Designing an antibody against a PASTA domain-containing protein

Our target was a PASTA domain-containing protein from Nocardiaceae, with this sequence: MPNVVCMNLQAAQNKIQEAGVWYSRSTDATGKGRRQVLDANWIVVAQTPNPGVLIGEGDAVLSVVKNGEPNSCR

We started from this antibody Fv, numbered sequentially along each chain: VH: QVQLVQSGAEVKKPGSSVKVSCKASGYTFTDYYMHWVRQAPGQGLEWIGWIDPYDGDTEYNEKFKGKATITADESTNTAYMELSSLRSEDTAVYYCAREGPDGGIDYWGQGTLVTVSS VL: DIQMTQSPSTLSASVGDRVTITCRSSQSILQSNGQYYLEWYQQKPGKAPKLLIYKVSNLGSGVPARFSGSGSGTEFTLTISSLQPDDFATYYCFQLGSYSSTFGQGTKVEVK

Computed backbone of the complex, before any changes:
Amino acid sequence: MPNVVCMNLQAAQNKIQEAGVWYSRSTDATGKGRRQVLDANWIVVAQTPNPGVLIGEGDAVLSVVKNGEPNSCR
Amino acid sequence: QVQLVQSGAEVKKPGSSVKVSCKASGYTFTDYYMHWVRQAPGQGLEWIGWIDPYDGDTEYNEKFKGKATITADESTNTAYMELSSLRSEDTAVYYCAREGPDGGIDYWGQGTLVTVSS
Amino acid sequence: DIQMTQSPSTLSASVGDRVTITCRSSQSILQSNGQYYLEWYQQKPGKAPKLLIYKVSNLGSGVPARFSGSGSGTEFTLTISSLQPDDFATYYCFQLGSYSSTFGQGTKVEVK
């Protein structure tokens, strides 16, 4: 599992694909249930599993907020 | 209680434009995507596009790029759709509709009939 | 763009019948989060559409349990286990997409 926290969602997904995993999952960290439609407009604020853990298809889960929403990546 | 109230019916001439409004109430306007959908008389549903009122992000059905412009005014909780260069085939009922949590378009406006007569 | 094709276009049925409507997509509609945003809507003449099913199989608010959805990949179904008089309507599948969203052409369920 690569380290993708504080990347935009599109870049994070690309990095996971470079590590050999095609499918990853994303979720709205605010609990509002919004779909991530334009992935570049979302920022990863948490990931599971931690960096360095071996993952298969669908194991990576990226918790995201919209650009400009409160987060610790500043 | 969630409500979407659209502007009234319009009768337009070919070549003109129309701007349909959709006023939202009963929820936080910027937390949910707003869709626009049309239905010509006797025809099926046709997706036009959506807007995220939080930041103005939009996507359009390719058929409506350059034809429809979707905007939102968060100070008035109102979404808008403007159609340009109207033709008779643009005669339809136009709906605004809210995308709920985890998808699903759960609340719909009452519809606005736009009639384009030559 | 992804095309959604429903079958049948028109279905004649009686109260109590089991009704199945199929929706096929021109390509997989699996999104990057591992979810299918495949939805079903009911519409009666002169009314706005009503959400029945979202994310393939989840019932919308207030939707009777006789409605169910299933499918994956490119093929999805709406089932009405025992048709009621209130269920005579037009049904649309809808893919809520990553770039563009698409309705199927609709299926009219009418009294036999």

Every structure and binding outcome here was predicted by computation, and none came from an assay.

The first design made three light-chain substitutions: N to D at position 33, Y to W at position 37 and G to D at position 97. Together they were predicted to destabilize the complex. In the parent sequence, light-chain N33 rested against target S26, while light-chain Y37 lay against target R35 and the backbone of light-chain G97 hydrogen-bonded to that same arginine. The variant could not be placed reliably on the target. Crowding around the arginine was one possible cause, but no single substitution could be blamed, and we kept the parent sequence.

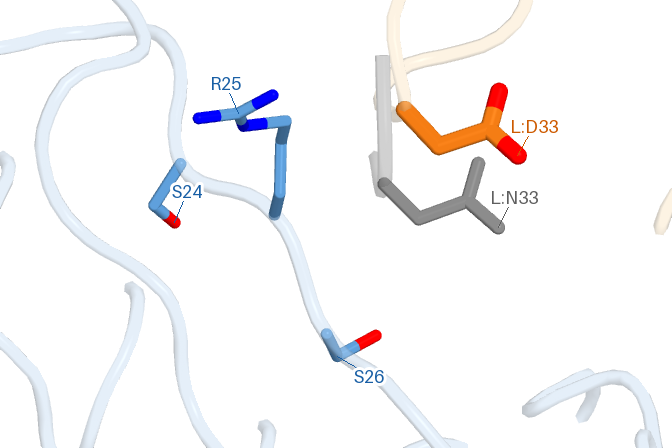
Light-chain N to D at position 33 near target S24, R25 and S26, with the old side chain in gray, the new one in orange and target residues in blue. The close-ups each come from a single predicted structure, whose polar contacts are dashed; the text follows the consensus of the predictions, so the two can differ.

Next came heavy-chain Y to M at position 33, which was expected to make little difference. The tyrosine had touched target R35 and V37 and hydrogen-bonded to the R35 backbone, whereas methionine kept only the V37 contact. Farther away, heavy-chain D57 lost its salt bridge to target K66, and heavy-chain E59 left target L38. Heavy-chain Y32, however, picked up a hydrogen bond to the backbone of target K32 and a contact with target R34, which may have balanced the losses. The methionine was not retained.

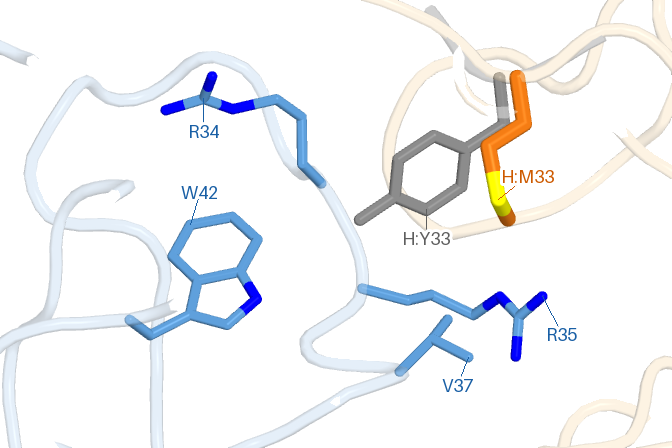
Heavy-chain Y to M at position 33, with target R34, R35, V37 and W42.

Changing light-chain L to D at position 96 was expected to hurt. The leucine had sat against target R35, and with aspartate the antibody had no convincing binding orientation. You might think an acid would suit an arginine, but R35 already had a partner in heavy-chain E99. Perhaps a second acid cost more to shield from water than it could repay. Leucine stayed.

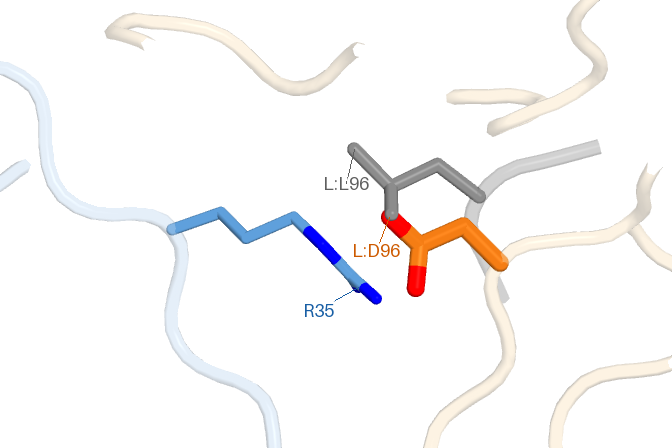
Light-chain L to D at position 96, beside target R35.

Then we had three heavy-chain substitutions: Y to G at position 54, D to E at position 57 and D to G at position 102. Predicted stability was about the same. Glycine at 54 gave up the tyrosine's contacts with target K66 and E69. Glutamate at 57 preserved the hydrogen bond to target N41 and the salt bridge to K66, though not the contact with target L38. Position 102 still bonded to target G33, since that bond joined two backbones. Heavy-chain E59 also lost L38, and light-chain G97 lost target R35. The contacts did not explain why these losses cost so little, and the parent sequence stood.

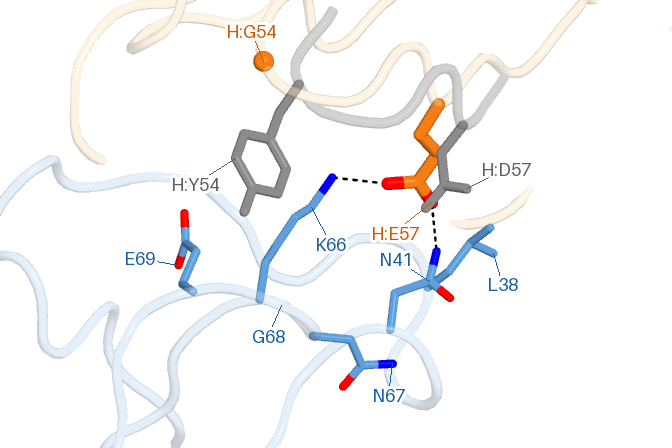
Heavy-chain D to E at position 57 and Y to G at position 54, with target L38, N41, K66 and E69.

Another heavy-chain design combined D to S at position 31, D to N at position 55 and E to D at position 99. The prediction was a less stable complex. These acids had formed salt bridges with target K32, K66 and R35, respectively, and the variant gave no trustworthy arrangement of the partners. Removing two charges and shortening the reach of another plausibly weakened the pairing with this basic surface. All three original residues remained.

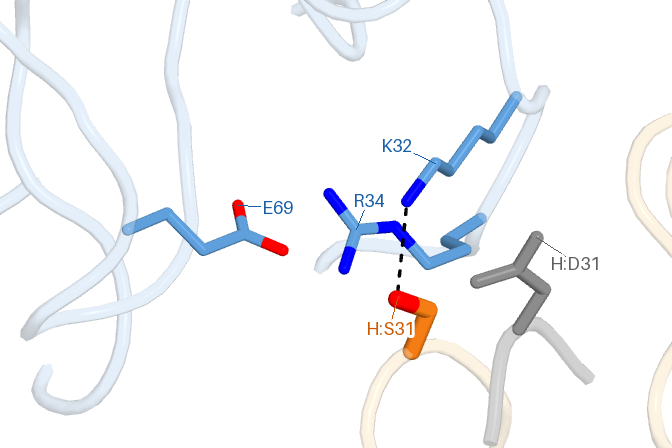
Heavy-chain D to S at position 31, with target K32, R34 and E69.

What about heavy-chain Y to R at position 32? This was predicted to stabilize the complex. The tyrosine had no lasting contact in the parent sequence, but arginine hydrogen-bonded to the backbone of target K32. A long, flexible hydrogen-bond donor probably suited that backbone, even with positive side chains nearby. This design became the parent sequence.

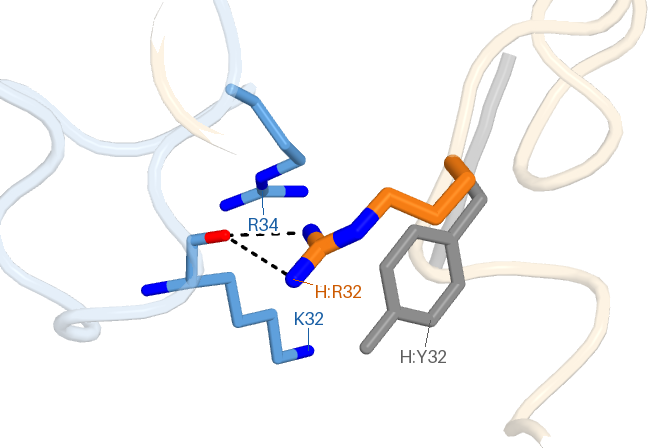
Heavy-chain Y to R at position 32, near target K32 and R34.

Light-chain S to H at position 98 was expected neither to help nor to hurt. Serine had only grazed target V37, while histidine lay against it and hydrogen-bonded to its backbone. The cost of accommodating a larger polar ring may have cancelled that gain, and we stayed with serine.

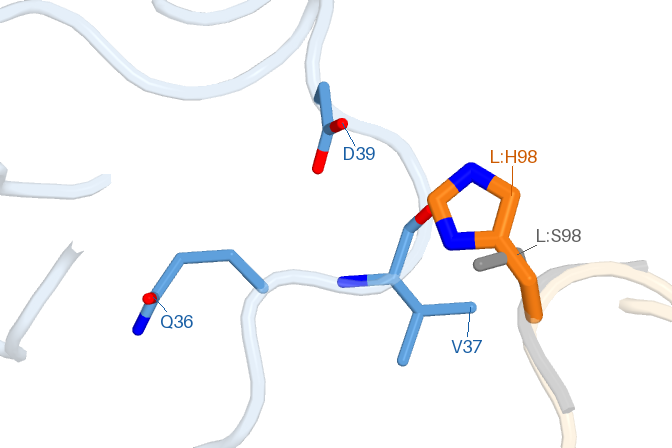
Light-chain S to H at position 98, with target Q36, V37 and D39.

The next design joined heavy-chain D to E at position 57 with light-chain L to K at position 30 and G to S at position 34. It left predicted stability essentially unchanged. The glutamate again held target N41 and K66 but let go of L38. Lysine lost the leucine's contact with target Y23, and serine merely brushed Y23 where glycine had brushed target S24. None of these was carried forward from this design.

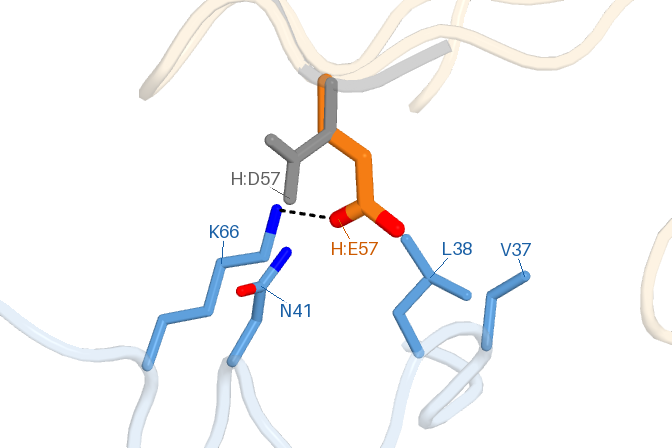
Heavy-chain D to E at position 57, with target V37, L38, N41 and K66.

We then saw heavy-chain D to K at position 31 and G to Y at position 104, with light-chain S to P at position 98. This set was expected to hurt badly. Heavy-chain D31 had paired with target K32, whereas heavy-chain G104 had no persistent contact and light-chain S98 had almost none. No dependable bound structure emerged. Facing one lysine with another probably caused repulsion, though replacing a glycine or introducing a proline could also have distorted the loops. The set was discarded.

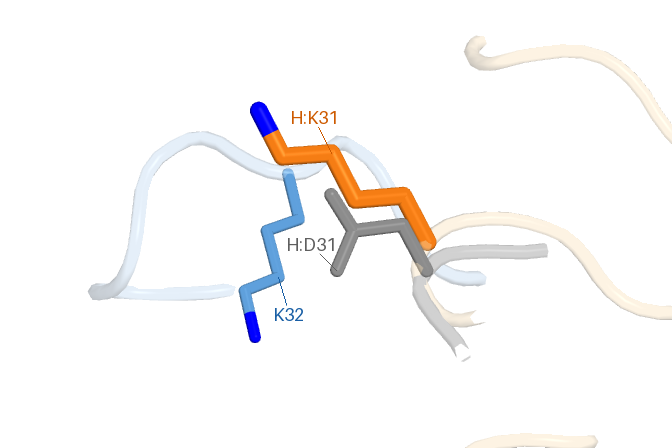
Heavy-chain D to K at position 31, beside target K32.

Heavy-chain D to E at position 57 and light-chain G to S at position 34 returned, now with light-chain L to A at position 96. The combination was predicted to stabilize the complex. Glutamate kept the links to target N41 and K66, though it again left L38. The serine now hydrogen-bonded to the backbone of target S24, and light-chain N33 regained its contact with target S26. Alanine scarcely reached target R35, so close packing at 96 seemed dispensable, even though aspartate had been poorly tolerated there. The credit belonged to the set, and all three entered the parent sequence.

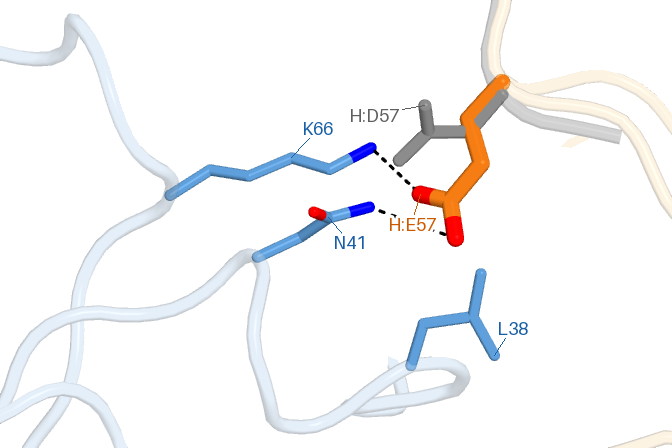
Heavy-chain D to E at position 57, with target L38, N41 and K66.

From there, a design took heavy-chain D to N at position 102, light-chain S to G at position 34 and light-chain S to P at position 98. These were expected to hurt. Position 102 kept its backbone bond to target G33, while position 34 exchanged its bond to target S24 for one to target Y23. In the parent sequence, light-chain S98 now hydrogen-bonded to the backbone of target V37. Proline, which cannot donate a hydrogen bond, only skimmed V37 and L38. That loss may have contributed, and the parent sequence was kept.

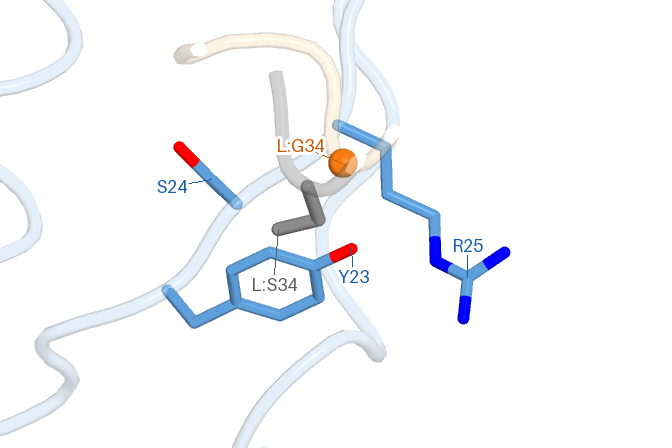
Light-chain S to G at position 34, with target Y23, S24 and R25.

Heavy-chain Y to L at position 54 came paired with light-chain Q to E at position 35. The pair was expected to help. Leucine touched target K66 and E69 just as tyrosine had, and neither light-chain residue made a sustained contact. The contacts therefore offered no explanation, although added negative charge might have suited the basic site from a distance. Both substitutions were adopted.

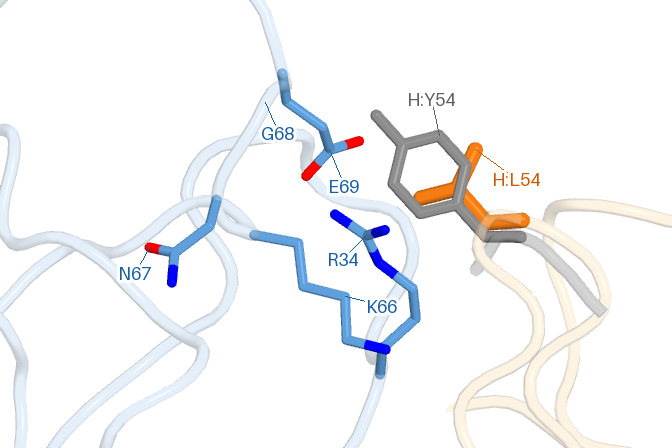
Heavy-chain Y to L at position 54, with target R34, K66, N67 and E69.

Two light-chain substitutions followed, L to K at position 30 and S to H at position 98, and they were predicted to destabilize the complex. Yet lysine kept the contact with target Y23, and histidine kept the hydrogen bond to the target V37 backbone. The cause was not visible in the contacts. We left both out.

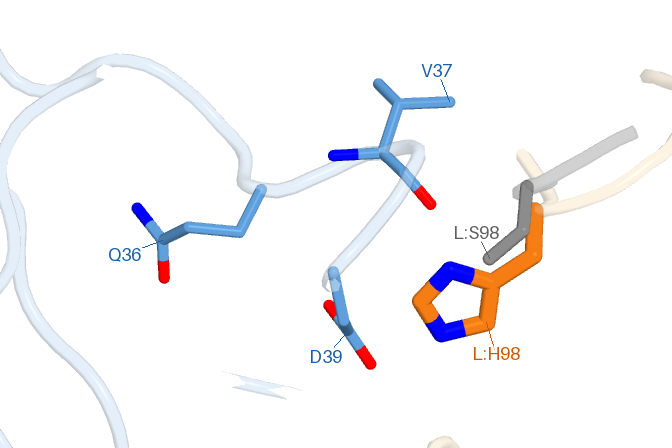
Light-chain S to H at position 98, near target Q36, V37 and D39.

Next were heavy-chain E to L at position 57 and G to Y at position 103, plus light-chain N to R at position 33. Their combined effect was expected to hurt. Tyrosine spread across target G33, R34 and R35, where glycine had made only glancing contact. Arginine, replacing an asparagine that leaned on target S26, hydrogen-bonded to S26 and the Q36 backbone and formed a salt bridge with target D39. Its light-chain neighbors gained bonds to target S24 and R25.

But leucine at 57, although it touched target L38 and N41, could supply neither the N41 hydrogen bond nor the K66 salt bridge. Heavy-chain D55 also lost its packing against K66, heavy-chain D102 its bond to target G33, and light-chain S32 its bond to target D39. Those losses apparently outweighed the new contacts, and the design was dropped.

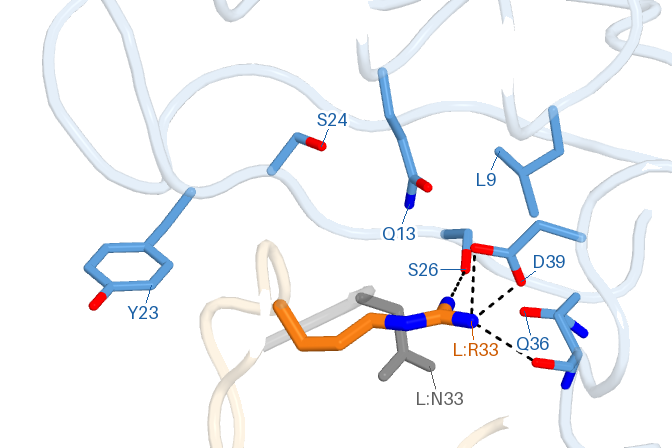
Light-chain N to R at position 33, with target S24, S26, Q36 and D39.

Heavy-chain R to K at position 32 and L to R at position 54, along with light-chain S to G at position 34, were predicted to destabilize the complex. The lysine preserved the bond to the backbone of target K32, and glycine again bonded to target Y23 instead of S24. Arginine at 54 gained a salt bridge to target E69 and a bond to the target N67 backbone, but brought its positive charge close to target R34 and K66. Heavy-chain D55 stopped packing against K66, while heavy-chain Y33 and light-chain A96 gained contacts with target R34 and R35, respectively. Repulsion was a plausible cause, though it was not isolated. The parent sequence held.

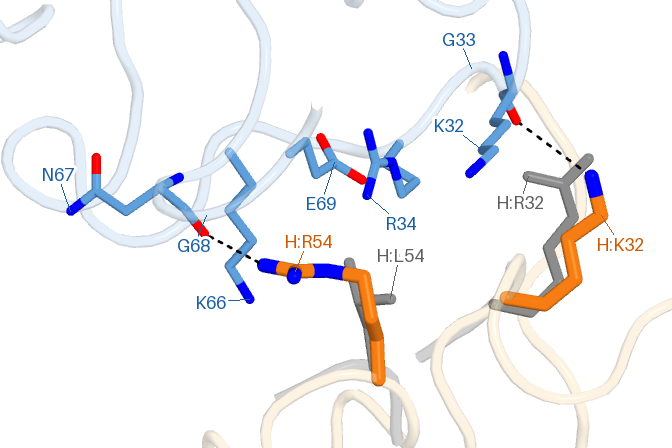
Heavy-chain L to R at position 54 and R to K at position 32, with target K32, R34, K66, N67 and E69.

On its own, light-chain S to F at position 98 was expected to hurt. Serine's hydrogen bond to the target V37 backbone disappeared, and the ring made only faint contact with V37 and L38. Despite those hydrophobic neighbors, the position seemed to prefer a hydrogen-bonding side chain, so serine remained.

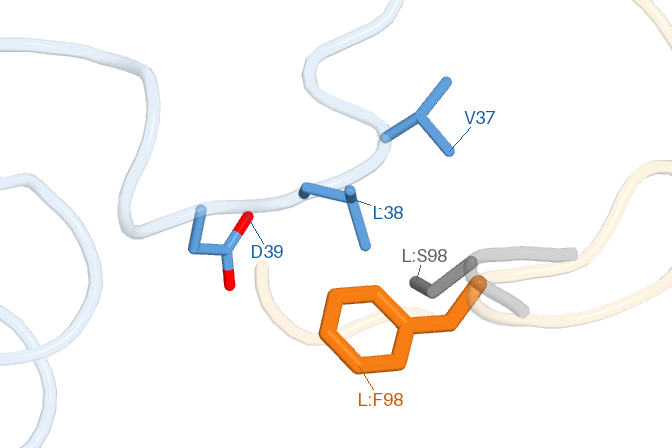
Light-chain S to F at position 98, with target V37, L38 and D39.

Then came three light-chain substitutions: L to K at position 30, S to L at position 32 and Y to E at position 36. They were predicted to stabilize the complex. Position 32 gave up serine's hydrogen bond to target D39, but leucine nestled against target W22 and the helix residues Q13 and Q17, while its backbone bonded to that of target S24. Light-chain N33 gained contact with target R25 and a hydrogen bond to S26, and light-chain S34 added a backbone bond to S24. Lysine still touched target Y23, and position 36 had no consistent contact before or after. Leucine covering that patch and steadying the loop was an attractive explanation, but it was never tested alone. All three were kept.

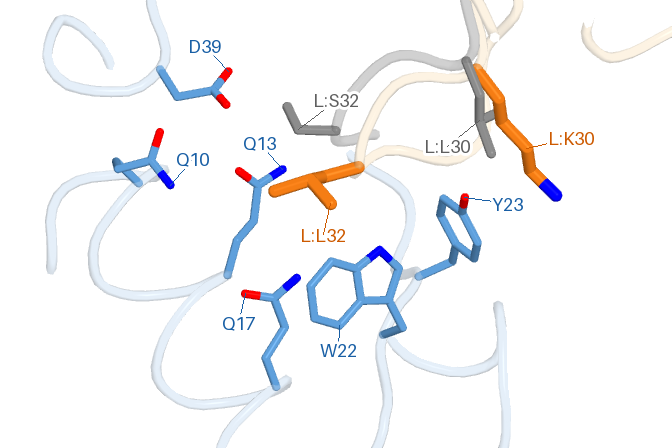
Light-chain S to L at position 32 and L to K at position 30, with target Q13, Q17, W22, Y23 and D39.

That design was the best overall, with a confidently modelled interface and predicted binding far better than at the start. Its sequence was: VH: QVQLVQSGAEVKKPGSSVKVSCKASGYTFTDRYMHWVRQAPGQGLEWIGWIDPLDGETEYNEKFKGKATITADESTNTAYMELSSLRSEDTAVYYCAREGPDGGIDYWGQGTLVTVSS VL: DIQMTQSPSTLSASVGDRVTITCRSSQSIKQLNSEEYLEWYQQKPGKAPKLLIYKVSNLGSGVPARFSGSGSGTEFTLTISSLQPDDFATYYCFQAGSYSSTFGQGTKVEVK

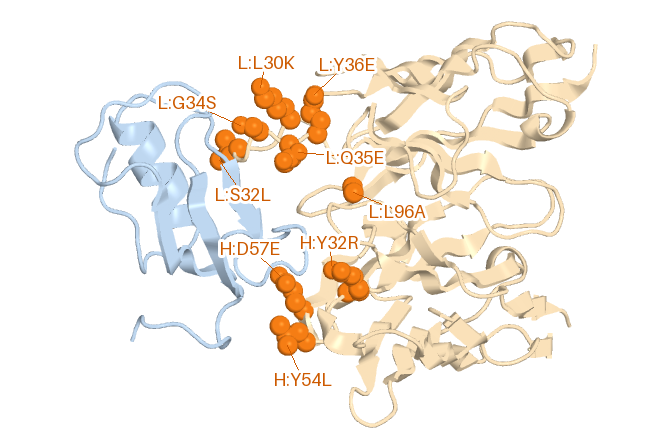
The whole final complex, with the target in pale blue, the antibody in pale orange and side chains that differ from the start as orange spheres.

So what did this target want? The predictions favored acids facing its basic residues: heavy-chain D31 for target K32, heavy-chain E99 for target R35, and heavy-chain D52, D55 and E57 for target K66. Around these sat hydrophobic and aromatic side chains, with light-chain Y37 and heavy-chain Y33 at target R35, heavy-chain Y33 and W50 at target V37, and light-chain Y99 at target L38.

The predictions also favored hydrogen bonds to the target's backbone, from a long donor at heavy-chain 32 and serines at light-chain 34 and 98. As parts of combinations, they favored leucine at light-chain 32 against target W22 and the helix, leucine at heavy-chain 54, and alanine at light-chain 96.

The clearest things to avoid were aspartate at light-chain 96 and phenylalanine at light-chain 98, each predicted to hurt alone. Evidence from combinations also argued against positive charge at heavy-chain 31 or 54, proline at light-chain 98, and trading the acids' salt bridges for extra contacts elsewhere.